Engineer: The target is a phosphopantetheine-binding protein from a Candidatus Rokubacteria bacterium, possibly just one domain of it. The site spans helical residues and the loops beside them, and the binder is an antibody Fv.

Target sequence: MNDVSREVYRIVGETLRVPPGELRPDLPIRAIPNAESIKMLTVILKVEKQFDVEIPDEATFGIETVGQFDELVQMLAAERAAANAR

Starting heavy and light chains: VH: QVQLVQSGAEVKKPGASVKVSCETSGYTFTDYDISWVRQAPGHGLEWMGWIFTENGGTNYAQKLQGRVTMTTDTSTSTAYMELRSLRSDDTAVYYCARLLDYFFPDAYWGQGTLVTVSS VL: DIQMTQSPSSVSASVGDRVTITCRASQGISDYLAWFQHKPGKAPKLLIYADGKLQSGVPSRFSGSGSGTDFTLTISSLQPEDFATYYCQQYYSLPWTFGQGTRLEIK

This is the structural model for those sequences.
Amino acid sequence: MNDVSREVYRIVGETLRVPPGELRPDLPIRAIPNAESIKMLTVILKVEKQFDVEIPDEATFGIETVGQFDELVQMLAAERAAANAR
Amino acid sequence: QVQLVQSGAEVKKPGASVKVSCETSGYTFTDYDISWVRQAPGHGLEWMGWIFTENGGTNYAQKLQGRVTMTTDTSTSTAYMELRSLRSDDTAVYYCARLLDYFFPDAYWGQGTLVTVSS
Amino acid sequence: DIQMTQSPSSVSASVGDRVTITCRASQGISDYLAWFQHKPGKAPKLLIYADGKLQSGVPSRFSGSGSGTDFTLTISSLQPEDFATYYCQQYYSLPWTFGQGTRLEIK
């Protein structure tokens, strides 16, 4: 697990009240009792600040699991890093 | 200062139910979750479950599933734990505790409520 | 369930001694370990969380170390008020579980 993924999972677990041992990549976000709109917005804002990325609303369409969210953030963080290296 | 004040001691017969209250003050009730922990005489601490005060969601220890219900009343900043179908081995001191932060260990504890189940 | 095993079950020590208590998890729990002090008739008191972070108001003579499965609580210079039962707790996976306790007694 790379440093980006480690931080994404920490942010998700802390914000949504998911014990670290329950944070598997296949965990459905709908199965998380505390995953309401305000809490999900908080997750997104914390991730954006931590990795200096923007997560557009449409990018979250079709995200069903914690692992899929992590993959989205990894992709955006990699794109940001490539853009900054120019 | 953060305070958790629990209801008084109870004596019950096997098969009965008990409901322990935990009135909180000194912070915004819905900002922090509440857990319940018990200790039987001569035994260590046993986590029973927690309730998400913001939305009422719960996580119970599996051995207590079906016998325990945790609820809140946000208008009085009070958490409740009800244990049904009591057995003699449910005799314990029951604690409510506020988590330090979102999903961190219990930092602020109530004074404890002794529940005695005698046959 | 993740089982937490403490050792020793009890320890006798004198004021001023250095005391070490260990806690072993049955599987990896990263740094999601807390230590509690419990005196008879009182509520448990959180000492240390996240493996080594000191709770507010806890004296610096208490320290925690370890990672994964093996964890240690150390009291660097024992004081009269430190005689109590100490519990470790994992909060990595449900159900949260406590060690069986270590009773620290005056010698």

How do they meet at the start?

Analyst: Every structure and outcome here is computed, with no experimental confirmation. Numbering runs sequentially along each chain, without an antibody scheme. Binder residues are marked heavy or light.

Heavy D33 forms a salt bridge with target R17, and heavy F52 and Y102 lie against the same arginine. Heavy E54 pairs with target K39, and heavy N55 hydrogen-bonds to target N34. Heavy F103 and light Y32, Y92, S93 and L94 line the target stretch from V18 to E22.

Engineer: In the first trial, does heavy W50->G / light Y32->W / light Y91->M sacrifice binding strength?

Analyst: Yes, predicted strength is sacrificed. Originally, light Y32 rests on target P20, light Y91 grazes it, and heavy W50 brushes target R17 and P19. The variant cannot be placed reliably, so its contacts are unknown. Changing these aromatics may disrupt the surface that receives the target's prolines.

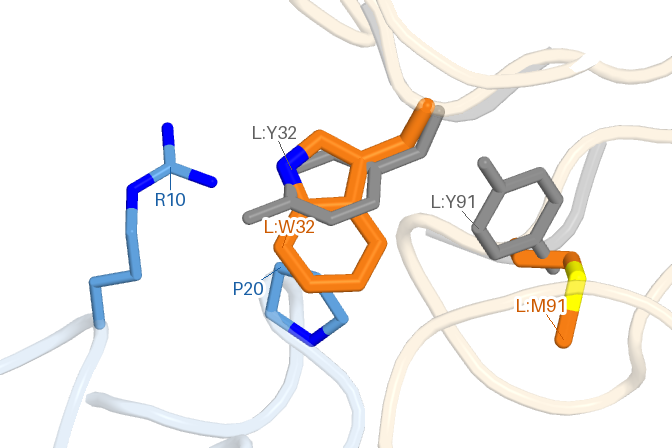
Light Y32->W / Y91->M overlaid on the earlier pose near target R10 and P20, with old side chains gray, new ones orange and target residues blue. These views use one predicted model apiece and draw its polar contacts as dashes; the text counts only contacts that most of the models share.

Engineer: Does heavy F103->Q make this a weaker binder?

Analyst: No, predicted binding is about unchanged, and the starting design remains the running best. The phenylalanine in CDR-H3 covers target V18, P19 and P20, while glutamine makes no lasting contact. That ring appears dispensable, though the contacts do not explain why.

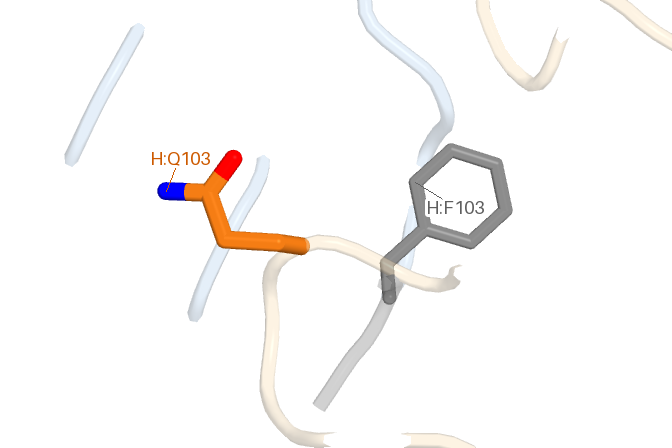
Heavy F103->Q, with the old binder laid onto the new pose and no target residue near enough to draw.

Engineer: Would heavy F52->R / light Y92->R / light S93->F be a stronger or a weaker candidate?

Analyst: Weaker, the prediction suggests. Heavy F52 lies against target R17, P33 and N34. In CDR-L3, light Y92 meets target P20 and G21, and light S93 also touches that glycine. No dependable arrangement emerges for the variant. An arginine beside target R17 could be repelled, but the blame cannot be assigned to one substitution.

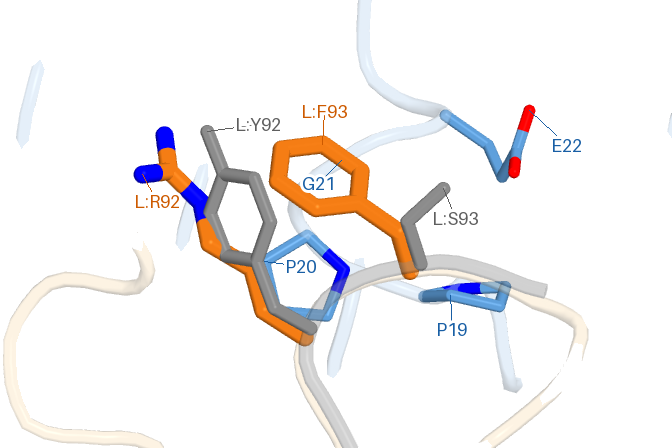
Light Y92->R / S93->F overlaid on the earlier pose, with target P19, P20, G21 and E22.

Engineer: True or false: relative to the running best, heavy E54->Y / heavy Y102->F / light Y91->W would favor binding.

Analyst: False; it is predicted to disfavor binding. Heavy position 54 loses the charge that pairs with target K39. Heavy Y102, which hydrogen-bonds to the backbone of target E14, loses its hydroxyl, and light position 91 grows bulkier beside target P20. Any of these might matter, but the variant's placement is too uncertain to tell.

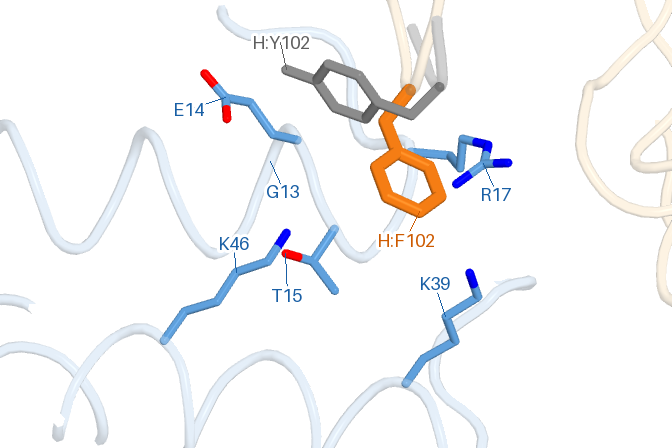
Heavy Y102->F overlaid on the earlier pose, with target residues including G13, E14 and R17.

Engineer: Which direction does affinity move with heavy D33->Y / light Y32->L / light S93->T?

Analyst: Downward, as modelled, so the starting design stays. Tyrosine cannot reproduce the salt bridge from heavy D33 in CDR-H1 to target R17, a plausible cost. The light substitutions also alter side chains next to target P20 and G21, and there is no trustworthy complex from which to read the new contacts.

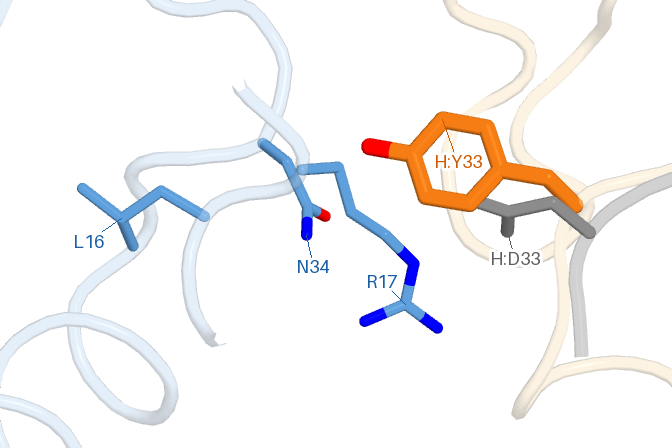
Heavy D33->Y overlaid on the earlier pose, with target L16, R17 and N34.

Engineer: Does heavy F52->Y / heavy N55->V / light W96->F sacrifice binding strength?

Analyst: No, predicted strength improves greatly, and this becomes the running best. In CDR-H2, heavy Y52 keeps the ring's contacts and adds a hydrogen bond to the backbone of target R17. Heavy V55 trades a hydrogen bond with target N34 for nonpolar contact with P33. Light F96 settles against target P19, where tryptophan had no consistent contact. Proline rings suit such hydrophobic partners, although this trial does not separate the contributions.

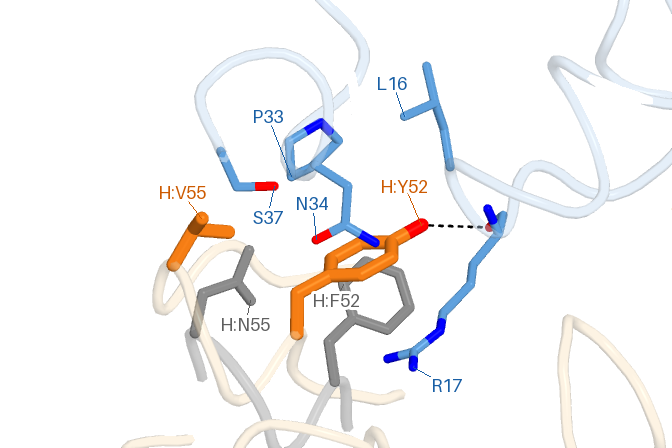
Heavy F52->Y / N55->V, with target L16, R17, P33, N34 and S37.

Engineer: Does heavy Y32->R / V55->D / Y102->F make this a weaker binder?

Analyst: Yes, far weaker in the prediction. Heavy D55 gives up valine's contact with target P33 and only skims N34 and K39. Heavy R32 loses a faint touch on target R17, while heavy F102 reaches target G13 and R17 as well as E14.

Elsewhere, heavy D31 loses its backbone hydrogen bond to target R17, heavy W50 leaves target P19, and heavy Y52 leaves target P33. A new salt bridge from heavy E54 to target R17 apparently cannot compensate.

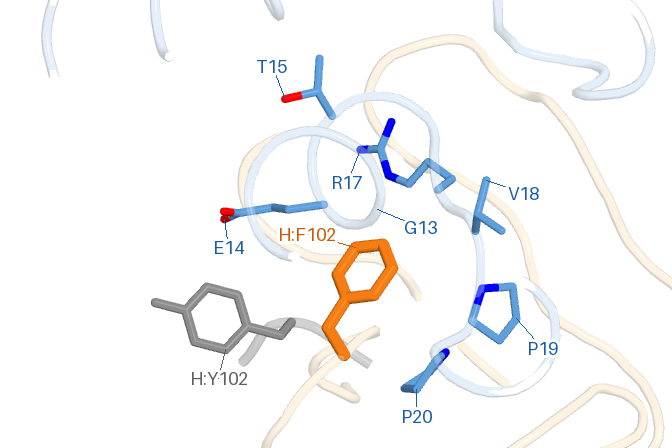
Heavy Y102->F, with the old binder laid onto the new pose and target residues including G13, E14 and R17.

Engineer: Would the light L94->W variant be a stronger or a weaker candidate?

Analyst: Stronger, by the prediction, and it is carried forward. This CDR-L3 position keeps its packing and backbone hydrogen bond with target E22, and the broad indole also reaches target P19. Heavy W50 loses contact with that proline, so the light tryptophan may simply cover it better.

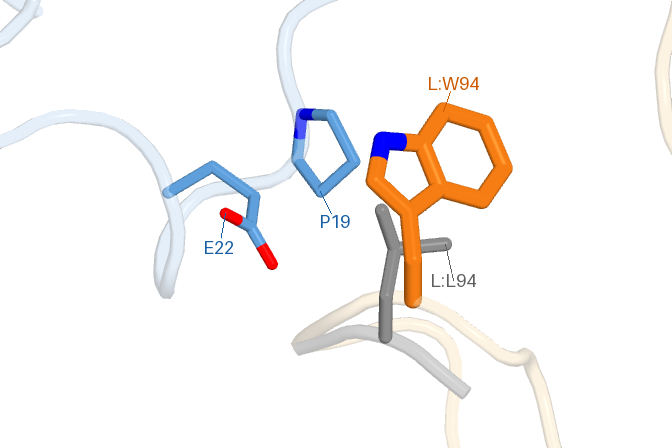
Light L94->W, with target P19 and E22.

Engineer: True or false: relative to the running best, heavy T30->I would favor binding.

Analyst: False; computed binding is essentially unaffected, and the running best stays. Threonine in CDR-H1 only grazes target K39, and isoleucine only grazes target R17 and K39. The position seems too peripheral for added hydrophobicity to count.

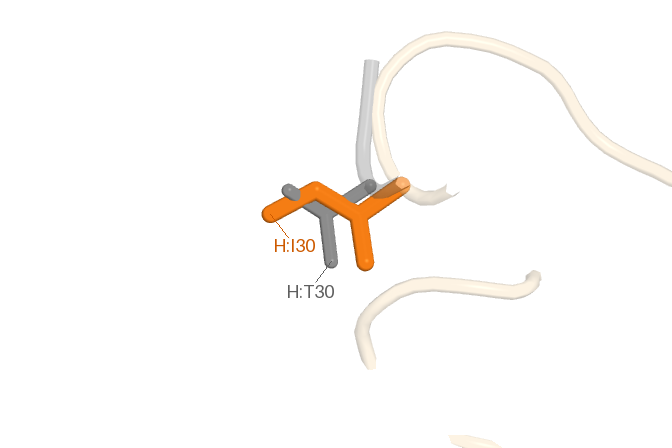
Heavy T30->I, with no target residue near enough to draw.

Engineer: Which direction does affinity move with heavy T30->I / F103->D / D106->S?

Analyst: Upward in the prediction, and all three enter the running best. None of the new side chains holds a target contact. Heavy F103 had rested on target R17, P19 and P20, and now its neighbor, heavy F104, lies across target R17, V18 and P19. Heavy D106 had no stable contact to lose.

CDR-H3 may be rearranging to present a different ring. Since heavy T30->I alone changes little, the CDR-H3 pair is the likelier source, but neither member is isolated.

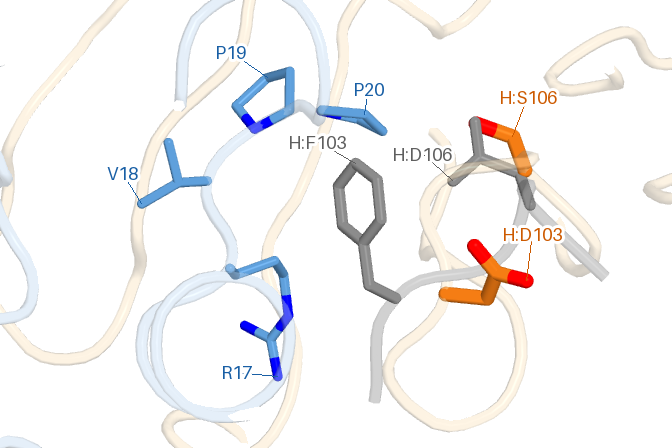
Heavy F103->D / D106->S, with target R17, V18, P19 and P20.

Engineer: Does heavy V55->Q / light W94->H / light F96->L make this a weaker binder?

Analyst: Yes, it is expected to be much weaker. Heavy Q55 still touches target P33 and adds a hydrogen bond to N34. Light H94 stays on target P19 and exchanges packing against E22 for an added hydrogen bond. However, light L96 loses target P19, and heavy Y52 no longer lies against target R17. The new polar bonds, which compete with water, probably fail to repay the lost packing.

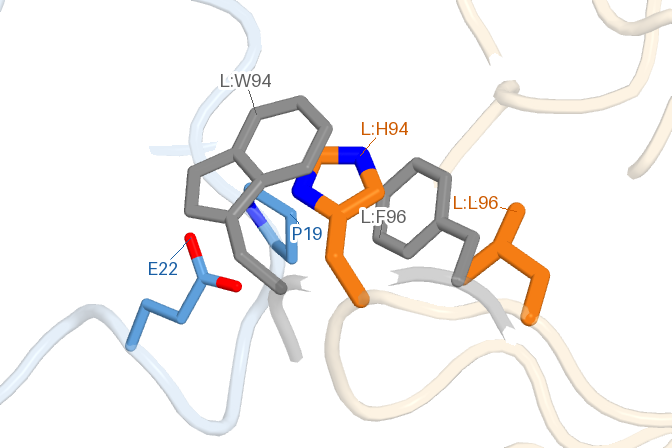
Light W94->H / F96->L, with target P19 and E22.

Engineer: Would the heavy L99->I variant be a stronger or a weaker candidate?

Analyst: Neither; it is modelled as about equivalent, so leucine stays. Both isomers sit against target R17 from CDR-H3, suggesting that this contact tolerates either branching pattern.

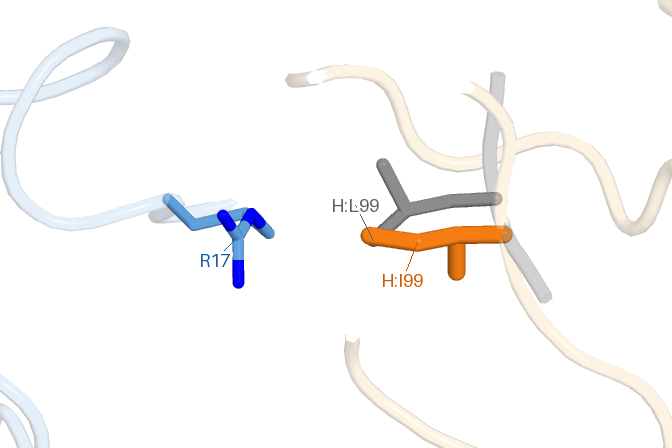
Heavy L99->I, with target R17.

Engineer: True or false: relative to the running best, light F96->P would favor binding.

Analyst: False; it is predicted to disfavor binding sharply. The contact with target P19 disappears, and light S93 parts from target G21, though heavy E54 gains contact with target S37. Proline probably lacks the reach and may also distort CDR-L3. Neither tryptophan nor leucine holds that contact in the other designs, which suggests that phenylalanine's particular shape fits.

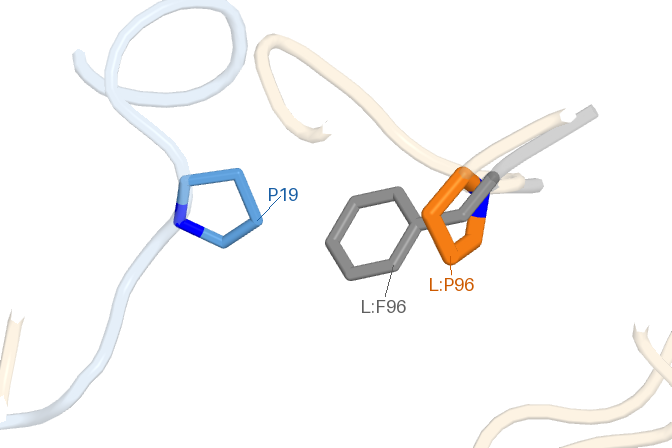
Light F96->P, with target P19.

Engineer: Which direction does affinity move with heavy Y102->W?

Analyst: Nowhere much; predicted affinity stays put, and tyrosine is kept. In the running best, heavy Y102 no longer has a regular target contact, and tryptophan merely brushes target E14. A larger ring seems to offer little at this edge.

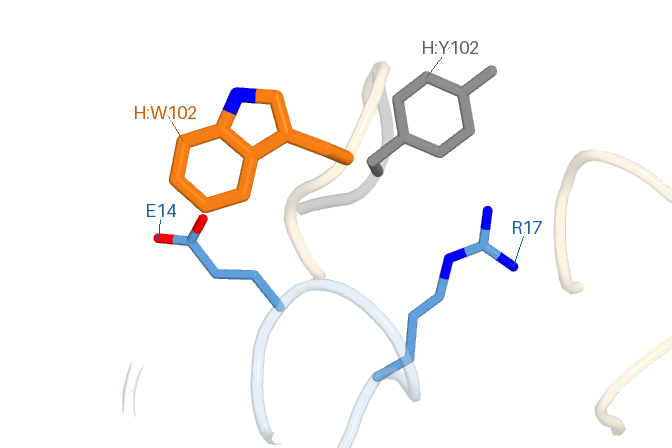
Heavy Y102->W, with target E14 and R17.

Engineer: Does heavy Y52->R sacrifice binding strength?

Analyst: Yes, a great deal of predicted strength is lost. Tyrosine hydrogen-bonds to the backbone of target R17 and lies against R17 and P33. Arginine bonds instead to the backbone of target T15 and touches R17 and N34, putting its positive charge near target R17 and K39. Heavy D31 loses its bond to target R17, and heavy V55 leaves target P33. Repulsion is a likely cause, consistent with the earlier trial that put arginine here.

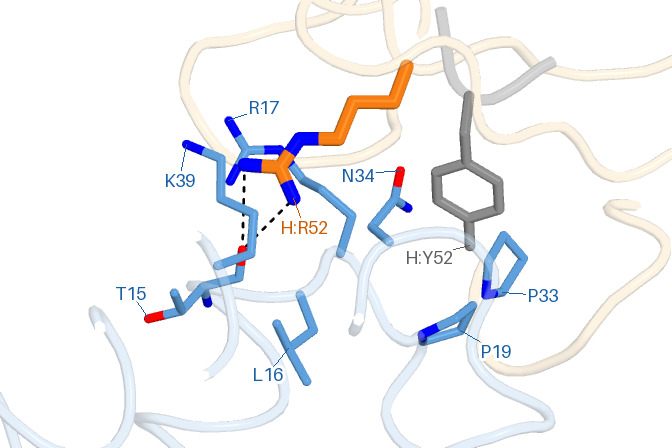
Heavy Y52->R, with target residues including T15, R17, P33, N34 and K39.

Engineer: Which design is best overall?

Analyst: The one carrying heavy T30->I / F52->Y / N55->V / F103->D / D106->S and light L94->W / W96->F. It is predicted to bind far better than the start, and its interface is modelled with confidence.

Final sequences: VH: QVQLVQSGAEVKKPGASVKVSCETSGYTFIDYDISWVRQAPGHGLEWMGWIYTEVGGTNYAQKLQGRVTMTTDTSTSTAYMELRSLRSDDTAVYYCARLLDYDFPSAYWGQGTLVTVSS VL: DIQMTQSPSSVSASVGDRVTITCRASQGISDYLAWFQHKPGKAPKLLIYADGKLQSGVPSRFSGSGSGTDFTLTISSLQPEDFATYYCQQYYSWPFTFGQGTRLEIK

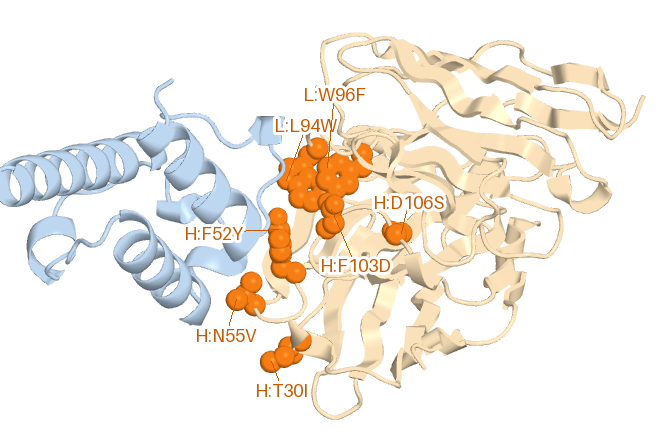
The whole final complex, with the target pale blue, the binder pale orange and side chains that differ from the start as orange spheres.

Engineer: What does this target want from a binder?

Analyst: The predictions favor surrounding target R17 with an acid at heavy 33, a hydrogen-bonding tyrosine at heavy 52, an aliphatic side chain at heavy 99 and a backbone bond from heavy D31. Nearby, heavy E54 pairs with target K39, although neither salt bridge is tested by a single substitution.

They also favor hydrophobic cover for the target's prolines: light W94, light F96 and heavy F104 around P19, light Y32 and Y92 on P20, and heavy V55 on P33. Light-chain backbone bonds secure target G21 and E22. Heavy 30, 99, 102 and 103 tolerate the single substitutions tried.

The predictions argue against positive charge at heavy 52, proline at light 96 and, less directly, giving up aromatic packing in exchange for extra hydrogen bonds.